Q: The target is isopentenyl-diphosphate Delta-isomerase from Gammaproteobacteria.

Target sequence: MMSKNVEHIILVNPNDKEISSIEKILAHQYGMLHRAFSIFIFRSRHGKSELLLQKRSKNKYHCGGLWTNTCCSHPHPGEEIAMAANLRLKDEMGITTDLKKVGKFHYIAQLDKGMTENEIDHVFIGNYDGDDIPINVNEVEDYEWVDVTELEEDLTTNPQKYTPWLKKALELATKVYK

Starting binder: DNIYKKIFKKNVKRQIKKGKKLLKKRKKGGDDDDDDDEIKDIIYLLNVLLEIARKKGFDRDIIKELIKIIRKLQQ

Predicted complex (target, then binder):
Amino acid sequence: MMSKNVEHIILVNPNDKEISSIEKILAHQYGMLHRAFSIFIFRSRHGKSELLLQKRSKNKYHCGGLWTNTCCSHPHPGEEIAMAANLRLKDEMGITTDLKKVGKFHYIAQLDKGMTENEIDHVFIGNYDGDDIPINVNEVEDYEWVDVTELEEDLTTNPQKYTPWLKKALELATKVYK
Amino acid sequence: DNIYKKIFKKNVKRQIKKGKKLLKKRKKGGDDDDDDDEIKDIIYLLNVLLEIARKKGFDRDIIKELIKIIRKLQQ
Repeated sequence: MMSKNVEHIILVNPNDKEISSIEKILAHQYGMLHRAFSIFIFRSRHGKSELLLQKRSKNKYHCGGLWTNTCCSHPHPGEEIAMAANLRLKDEMGITTDLKKVGKFHYIAQLDKGMTENEIDHVFIGNYDGDDIPINVNEVEDYEWVDVTELEEDLTTNPQKYTPWLKKALELATKVYK
Repeated sequence: DNIYKKIFKKNVKRQIKKGKKLLKKRKKGGDDDDDDDEIKDIIYLLNVLLEIARKKGFDRDIIKELIKIIRKLQQ
């Protein structure tokens, strides 16, 4: 059964108004503007702010093997975006916490495999102090808690390690986390 | 790929059909502000589809249909 080919996402206009839906892979093949969300889970250790990163599975349709924020995905047609974010965080990282929406931004980038990301990305933050991160190995290759200040430096010096959207999304997330 | 082009054409035809329905609704004396918003939205989407069709070398019939419906909706 080819269920991945029938997954639909929400097409939006530049003002983030839902206008239609389309197959996810087609939206990325042709760079169509769609709604998305990014989740940033923080913790405090020894007076330092740490961010939970995931390493994307090699099996992802784009940016496989790159490090990125805690979780990112798309709401499906009919889903309320905060609920979709909570469900995806649980599905990929196995954790649940209260999420706060802190902003959104328009993002366009050329991705690997001839794909284009063109999205209005809704940014959420949350806190989680537990040590166990029961990742879904079908979606997530690895995870790591990283110092936010060190990450901000590494995004500048080694951007090829990270997804193209991470730097901008992190800027929004850190404005509110403090 | 031919599969993606086929799915894209199917989506184009669906949106053209939606545009034609909105034209009929407008001609029946629709004064509804919600209809104006729907027309704006479909024009935006049809222009996105037209741009893709031109850049990816879709056949002229699809491009002509897109141009025609966009122009009618803009009147």

A: All structures and binding outcomes here come from computation, not measurement.

Q: On the binder's first helix, Tyr4 lies against target Ile25 and Gln29, and Phe8 against Leu26 and Tyr30. On its second, Asp41 touches target Ile19 and forms a salt bridge with Lys17. What does Y4N/F8V/D41Y do to binding?

A: It greatly weakens predicted binding, leaving no reliable pose. Losing two aromatic rings and a charge pair at once probably removes too much support, though no single edit can be blamed. The starting binder remains the parent sequence, the best so far.

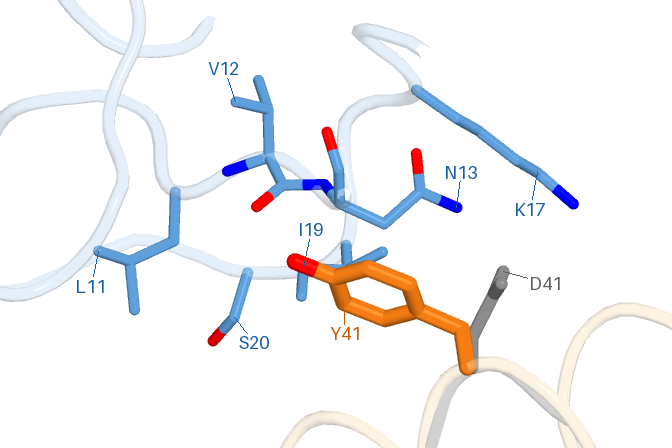
D41Y is overlaid on the parent's pose near target Asn13, Lys17 and Ile19, with the old side chain gray, the new one orange and target residues blue. The close-ups each come from a single predicted structure, whose polar contacts are dashed; some don't hold up in repeat predictions, and the text doesn't count them.

Q: Binder Lys18 grazes target Ile19, while Leu45 rests against it. Assess whether K18R/L45F damages binding.

A: It doesn't; predicted binding is stable. Arg18 hydrogen-bonds to the backbone of target Ile19, Phe45 spreads across Leu11, Ile19 and Ser20, and binder Phe8 reaches target Met32. The extra contacts bring no clear benefit, and neither edit is kept.

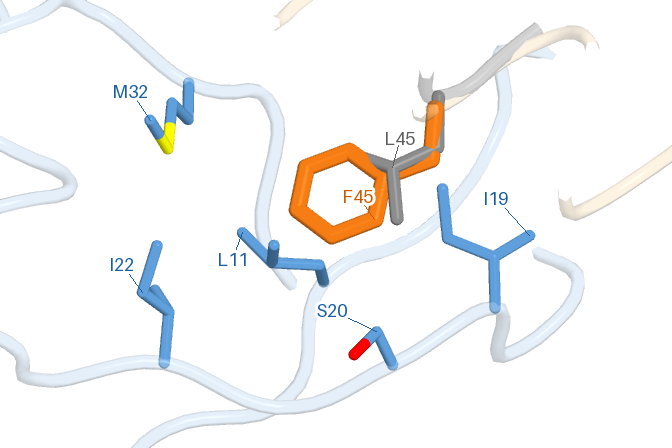
L45F is shown with target Leu11, Ile19 and Ser20.

Q: Tyr44, on the binder's second helix, covers target Asn13, Pro14 and Ile19. Is Y44Q a gain or a loss?

A: Seemingly a large loss, with no dependable pose predicted. Aromatic rings stack well against proline and shield hydrophobic side chains, which flexible, polar glutamine probably cannot do here. Tyr44 stays.

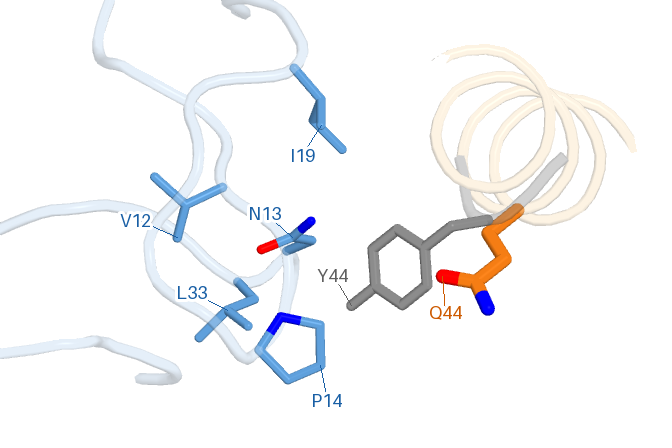
Y44Q is shown with target Asn13, Pro14 and Ile19.

Q: Binder Asp41 pairs with target Lys17, and Leu45 contacts target Ile19. Does D41E/L45I sacrifice binding strength?

A: Yes, predicted strength falls sharply, and the model cannot place the binder with confidence. Charge and hydrophobicity are conserved, so shape may be the problem: glutamate is longer than aspartate, and isoleucine branches closer to the backbone than leucine. Either could be responsible, and both are dropped.

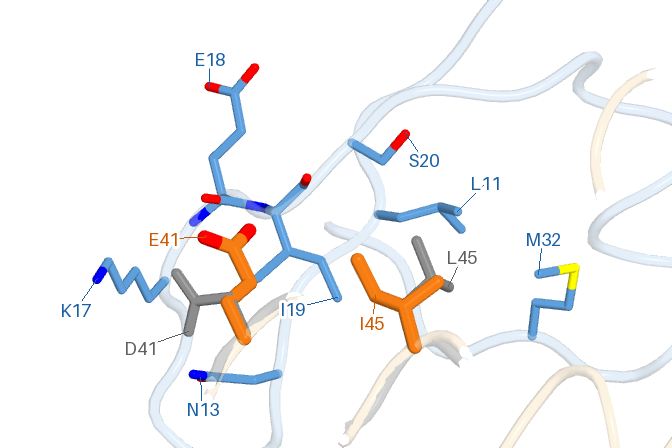
D41E/L45I is overlaid on the parent's pose near target Lys17 and Ile19.

Q: Ile7, on the binder's first helix, only brushes target Glu23 and Leu26. If we introduce I7R, should we expect improvement?

A: Yes, a large improvement is expected. Arg7 forms a salt bridge with target Glu23 and lies along Leu26. Arginine likely suits this spot because it offers a charged tip for the acid and a hydrocarbon stem for the leucine. Binder Asn11 gives up its hydrogen bond to Glu23, while binder Tyr4 gains contact with target Leu26, and Phe58 with Tyr30. This variant becomes the parent sequence.

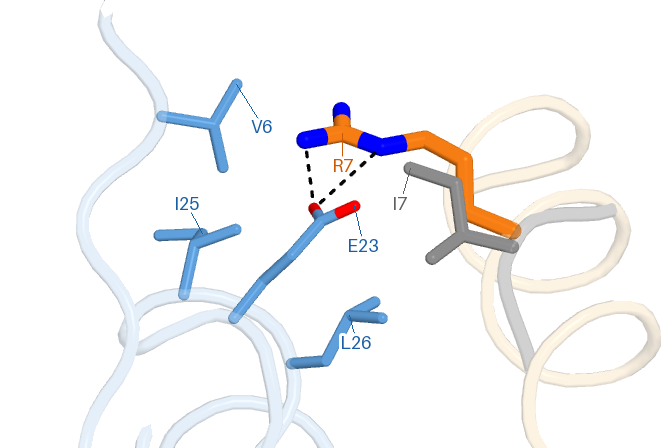
I7R is shown with target Glu23 and Leu26.

Q: Binder Lys56, on the second helix, leans on target Tyr30, while Arg14 and Gln74 make no lasting target contact. Could R14K/K56Y/Q74K weaken the interaction?

A: Unlikely; it is predicted to strengthen it. Tyr56 still meets target Tyr30, now ring against ring, and neither new lysine engages the target steadily. The aromatic pairing is a plausible cause, but its effect is not separated from the others. All three edits join the parent sequence.

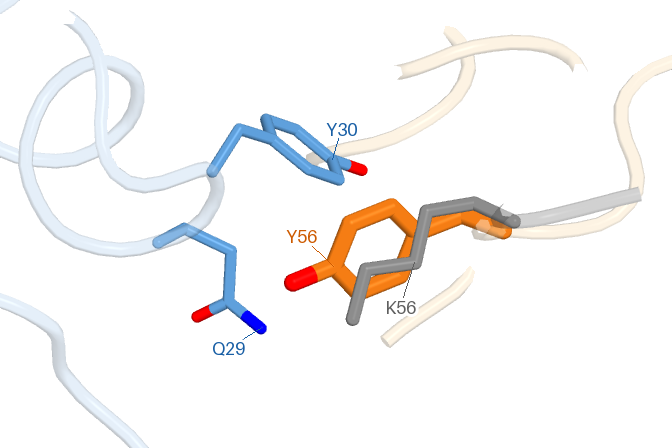
K56Y is shown with target Gln29 and Tyr30.

Q: Leu49, on the binder's second helix, sits just within reach of target Met32. What does L49Y do to binding?

A: Nothing notable; predicted binding holds steady. Tyr49 settles against target Met32 and binder Phe8 picks up target Ile22, but binder Phe58 leaves target Tyr30. These changes may offset each other. Leu49 stays.

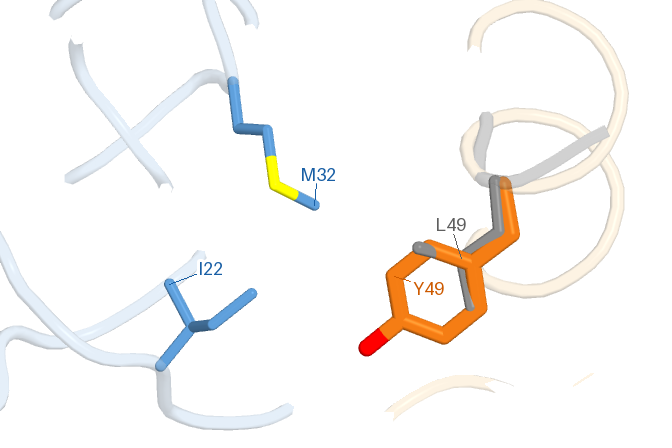
L49Y is shown with target Ile22 and Met32.

Q: Binder Gln15 hydrogen-bonds to target Ser20, and Lys64, on the third helix, has no persistent target contact. Assess whether Q15E/K64D damages binding.

A: It doesn't; predicted binding improves. Glu15 keeps the bond to Ser20, Asp64 remains off the interface, and binder Asp41 gains a hydrogen bond to target Asn13. A carboxylate may accept the serine's hydrogen bond better, or the shift in charge may help this lysine-rich binder. The pair cannot be disentangled, and both enter the parent sequence.

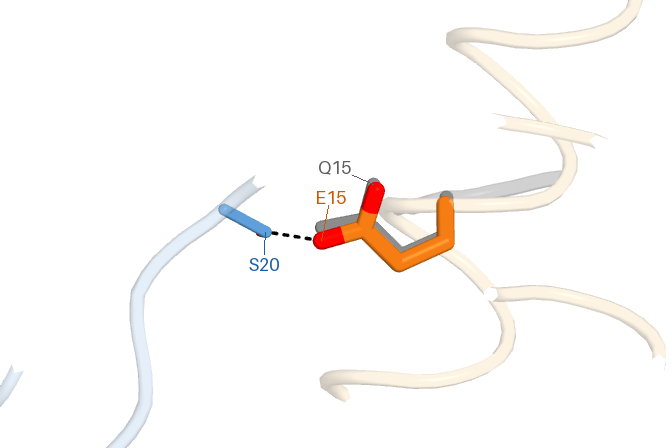
Q15E is shown with target Ser20.

Q: Asn11, on the binder's first helix, rests on target Ile22. Is N11H a gain or a loss?

A: Seemingly neither; the prediction is a wash. His11 also touches Ile22, and the hydrogen bond from binder Asp41 to target Asn13 disappears without evident cost. The ring appears to fit but add little, so it is not adopted.

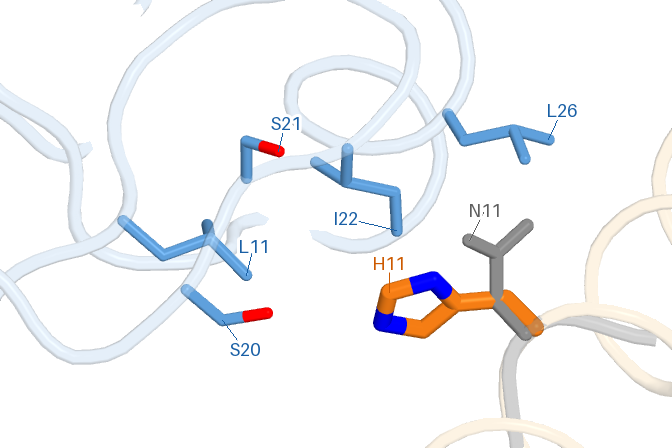
N11H is shown with target Ser21, Ile22 and Leu26.

Q: Binder Asp37 skims target Lys17, and Leu45 sits on target Ile19. Does D37P/L45I sacrifice binding strength?

A: Yes, predicted strength is sacrificed. Pro37 still skims Lys17 and Ile45 still meets Ile19, while the bond from binder Asp41 to target Asn13 is lost. That bond also vanishes with N11H, so it is a weak explanation. Proline may disturb the second helix, or isoleucine may fit poorly, which would agree with D41E/L45I. Both edits are discarded.

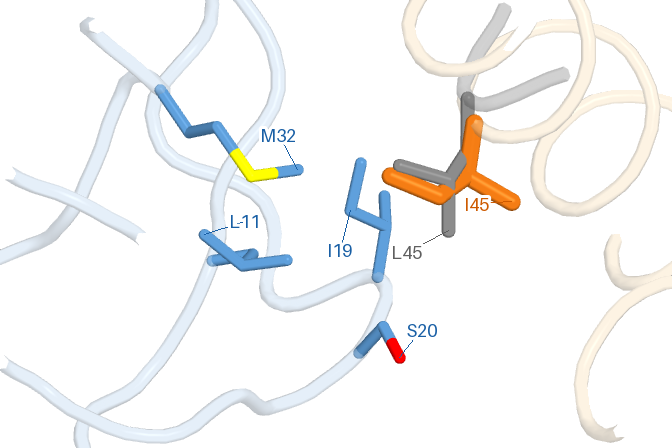
L45I is shown with target Leu11, Ile19 and Met32.

Q: Returning to binder Asn11 and its contact with target Ile22, should we expect improvement from N11A?

A: No, expect no meaningful change. Ala11 reaches Ile22 with only a methyl group. Since asparagine, histidine and alanine fare alike, this contact seems to demand little of the side chain. The parent sequence keeps Asn11.

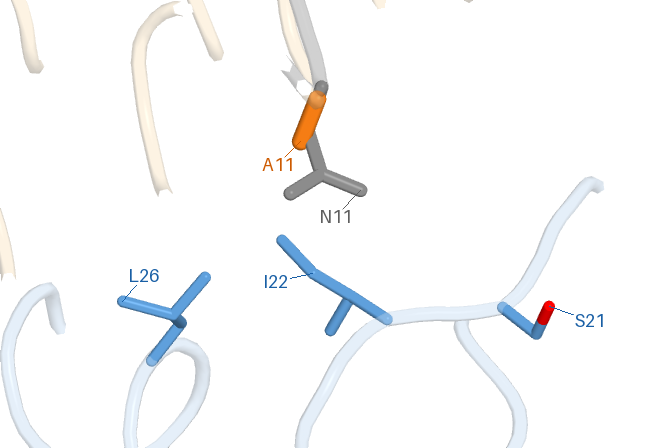
N11A is shown with target Ile22 and Leu26.

Q: Binder Tyr56 lies against target Tyr30. Could Y56F weaken the interaction?

A: Unlikely; predicted binding stays similar. Phe56 makes the same contact, suggesting that the hydroxyl is dispensable and the ring supplies the packing. With nothing gained, Tyr56 is retained.

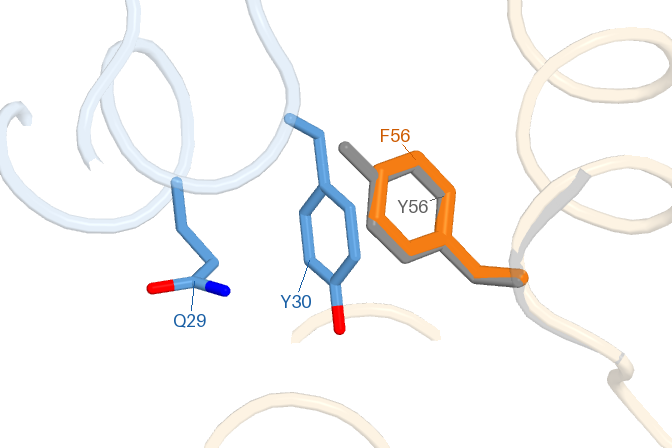
Y56F is shown with target Gln29 and Tyr30.

Q: Binder Lys5 makes glancing contact with target Tyr30, and Leu45 covers target Ile19. What does K5F/L45K do to binding?

A: It severely weakens predicted binding, and no trustworthy pose emerges. Lys45 would put a charge against a hydrophobic patch, where shedding water is costly. That is the likelier cause, although Phe5 could contribute. The parent sequence is unchanged.

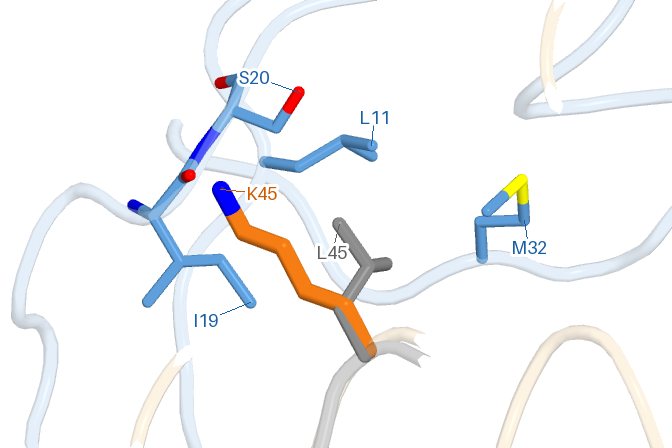
L45K is overlaid on the parent's pose near target Leu11, Ile19 and Met32.

Q: In the current parent sequence, Phe8 presses against target Tyr30. Assess whether F8A damages binding.

A: It does; predicted binding suffers. Ala8 still touches Tyr30, but binder Arg7 loses contact with target Leu26. A new hydrogen bond from binder Lys18 to the backbone of target Ile19 does not compensate. Removing the ring probably leaves a gap that loosens the first helix's fit, so Phe8 stays.

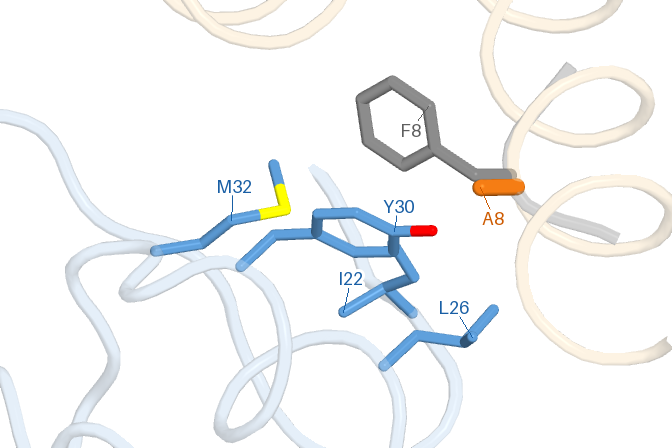
F8A is shown with target Ile22, Leu26, Tyr30 and Met32.

Q: Binder Lys5 and Asp37 lightly touch target Tyr30 and Lys17, respectively, and Leu45 contacts target Ile19. Is K5R/D37N/L45F a gain or a loss?

A: Seemingly a loss in predicted binding. Arg5 and Asn37 remain marginal contacts, Phe45 reaches target Leu11, Ile19, Ser20 and Met32, and binder Asp41 loses its bond to target Asn13. Phe45 is tolerated alongside K18R in the earlier parent sequence, so it is not clearly at fault. Both variants that remove the negative charge at binder position 37, near target Lys17, decline, but both also change Leu45. None of these edits is kept.

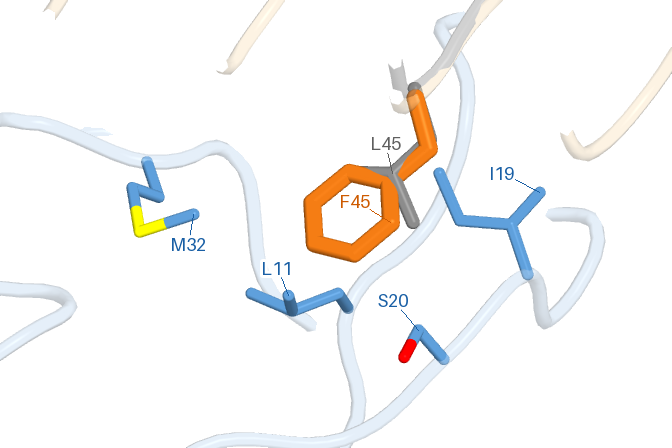
L45F is shown with target Leu11, Ile19, Ser20 and Met32.

Q: Binder Phe8 still sits against target Tyr30. Does F8M sacrifice binding strength?

A: No, predicted strength is preserved. Met8 contacts target Ile22, Tyr30 and Met32. Taken with the decline for alanine, this suggests that the position needs hydrophobic bulk, which need not be aromatic. The parent sequence keeps Phe8.

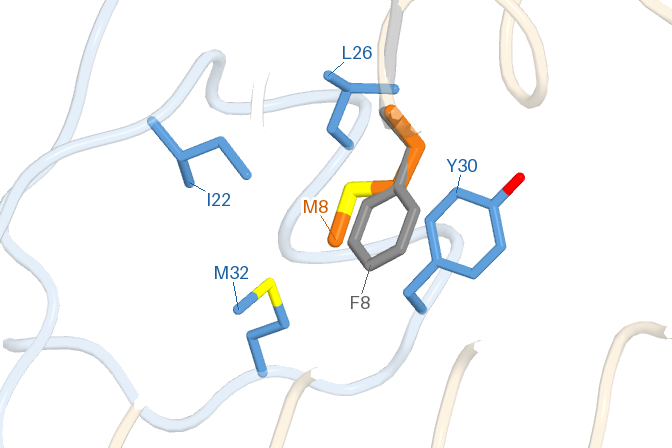
F8M is shown with target Ile22, Tyr30 and Met32.

Q: Which design is best overall?

A: The one carrying I7R/R14K/Q15E/K56Y/K64D/Q74K, which has a confidently modelled interface and is predicted to bind far better than the start.

Final binder: DNIYKKRFKKNVKKEIKKGKKLLKKRKKGGDDDDDDDEIKDIIYLLNVLLEIARKYGFDRDIIDELIKIIRKLKQ

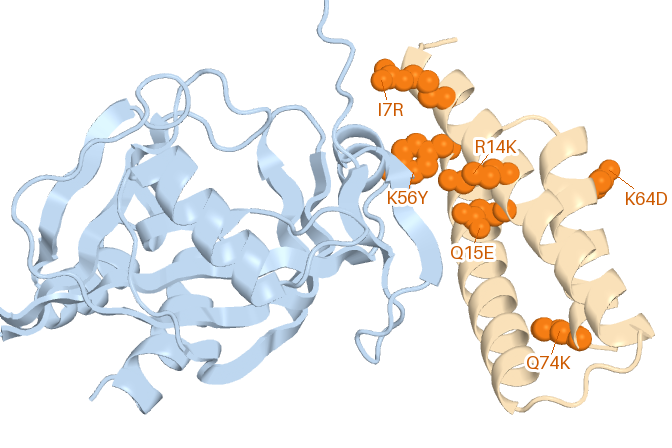
The whole final complex is shown with the target pale blue, the binder pale orange and the side chains that differ from the start as orange spheres.

Q: What does this target want from a binder?

A: The predictions favor two helices that cover its hydrophobic patches and pair with the neighboring charges. On the binder's first helix, the clearest gain is Arg7, pairing with target Glu23 while lying along Leu26. Position 8 favors a bulky hydrophobic residue, phenylalanine or methionine, against target Tyr30. Tyr4 covers target Ile25, Leu26 and Gln29, and Glu15 and Lys18 hydrogen-bond to target Ser20, though their individual contributions are unresolved. Position 11 is permissive.

On the second helix, the predictions favor Tyr44 over target Asn13, Pro14 and Ile19, Asp41 beside target Lys17, and Leu45 on target Ile19. Binder Ile52, tyrosine or phenylalanine at 56, and Phe58 in the following loop gather around target Tyr30.

They argue against swapping Tyr44 for glutamine or shrinking Phe8 to alanine. Less certainly, since the edits come in combinations, they disfavor replacing Asp37 or Asp41, or putting lysine or isoleucine at 45. Extra contacts alone, as with Tyr49 or Phe45, do not ensure better predicted binding.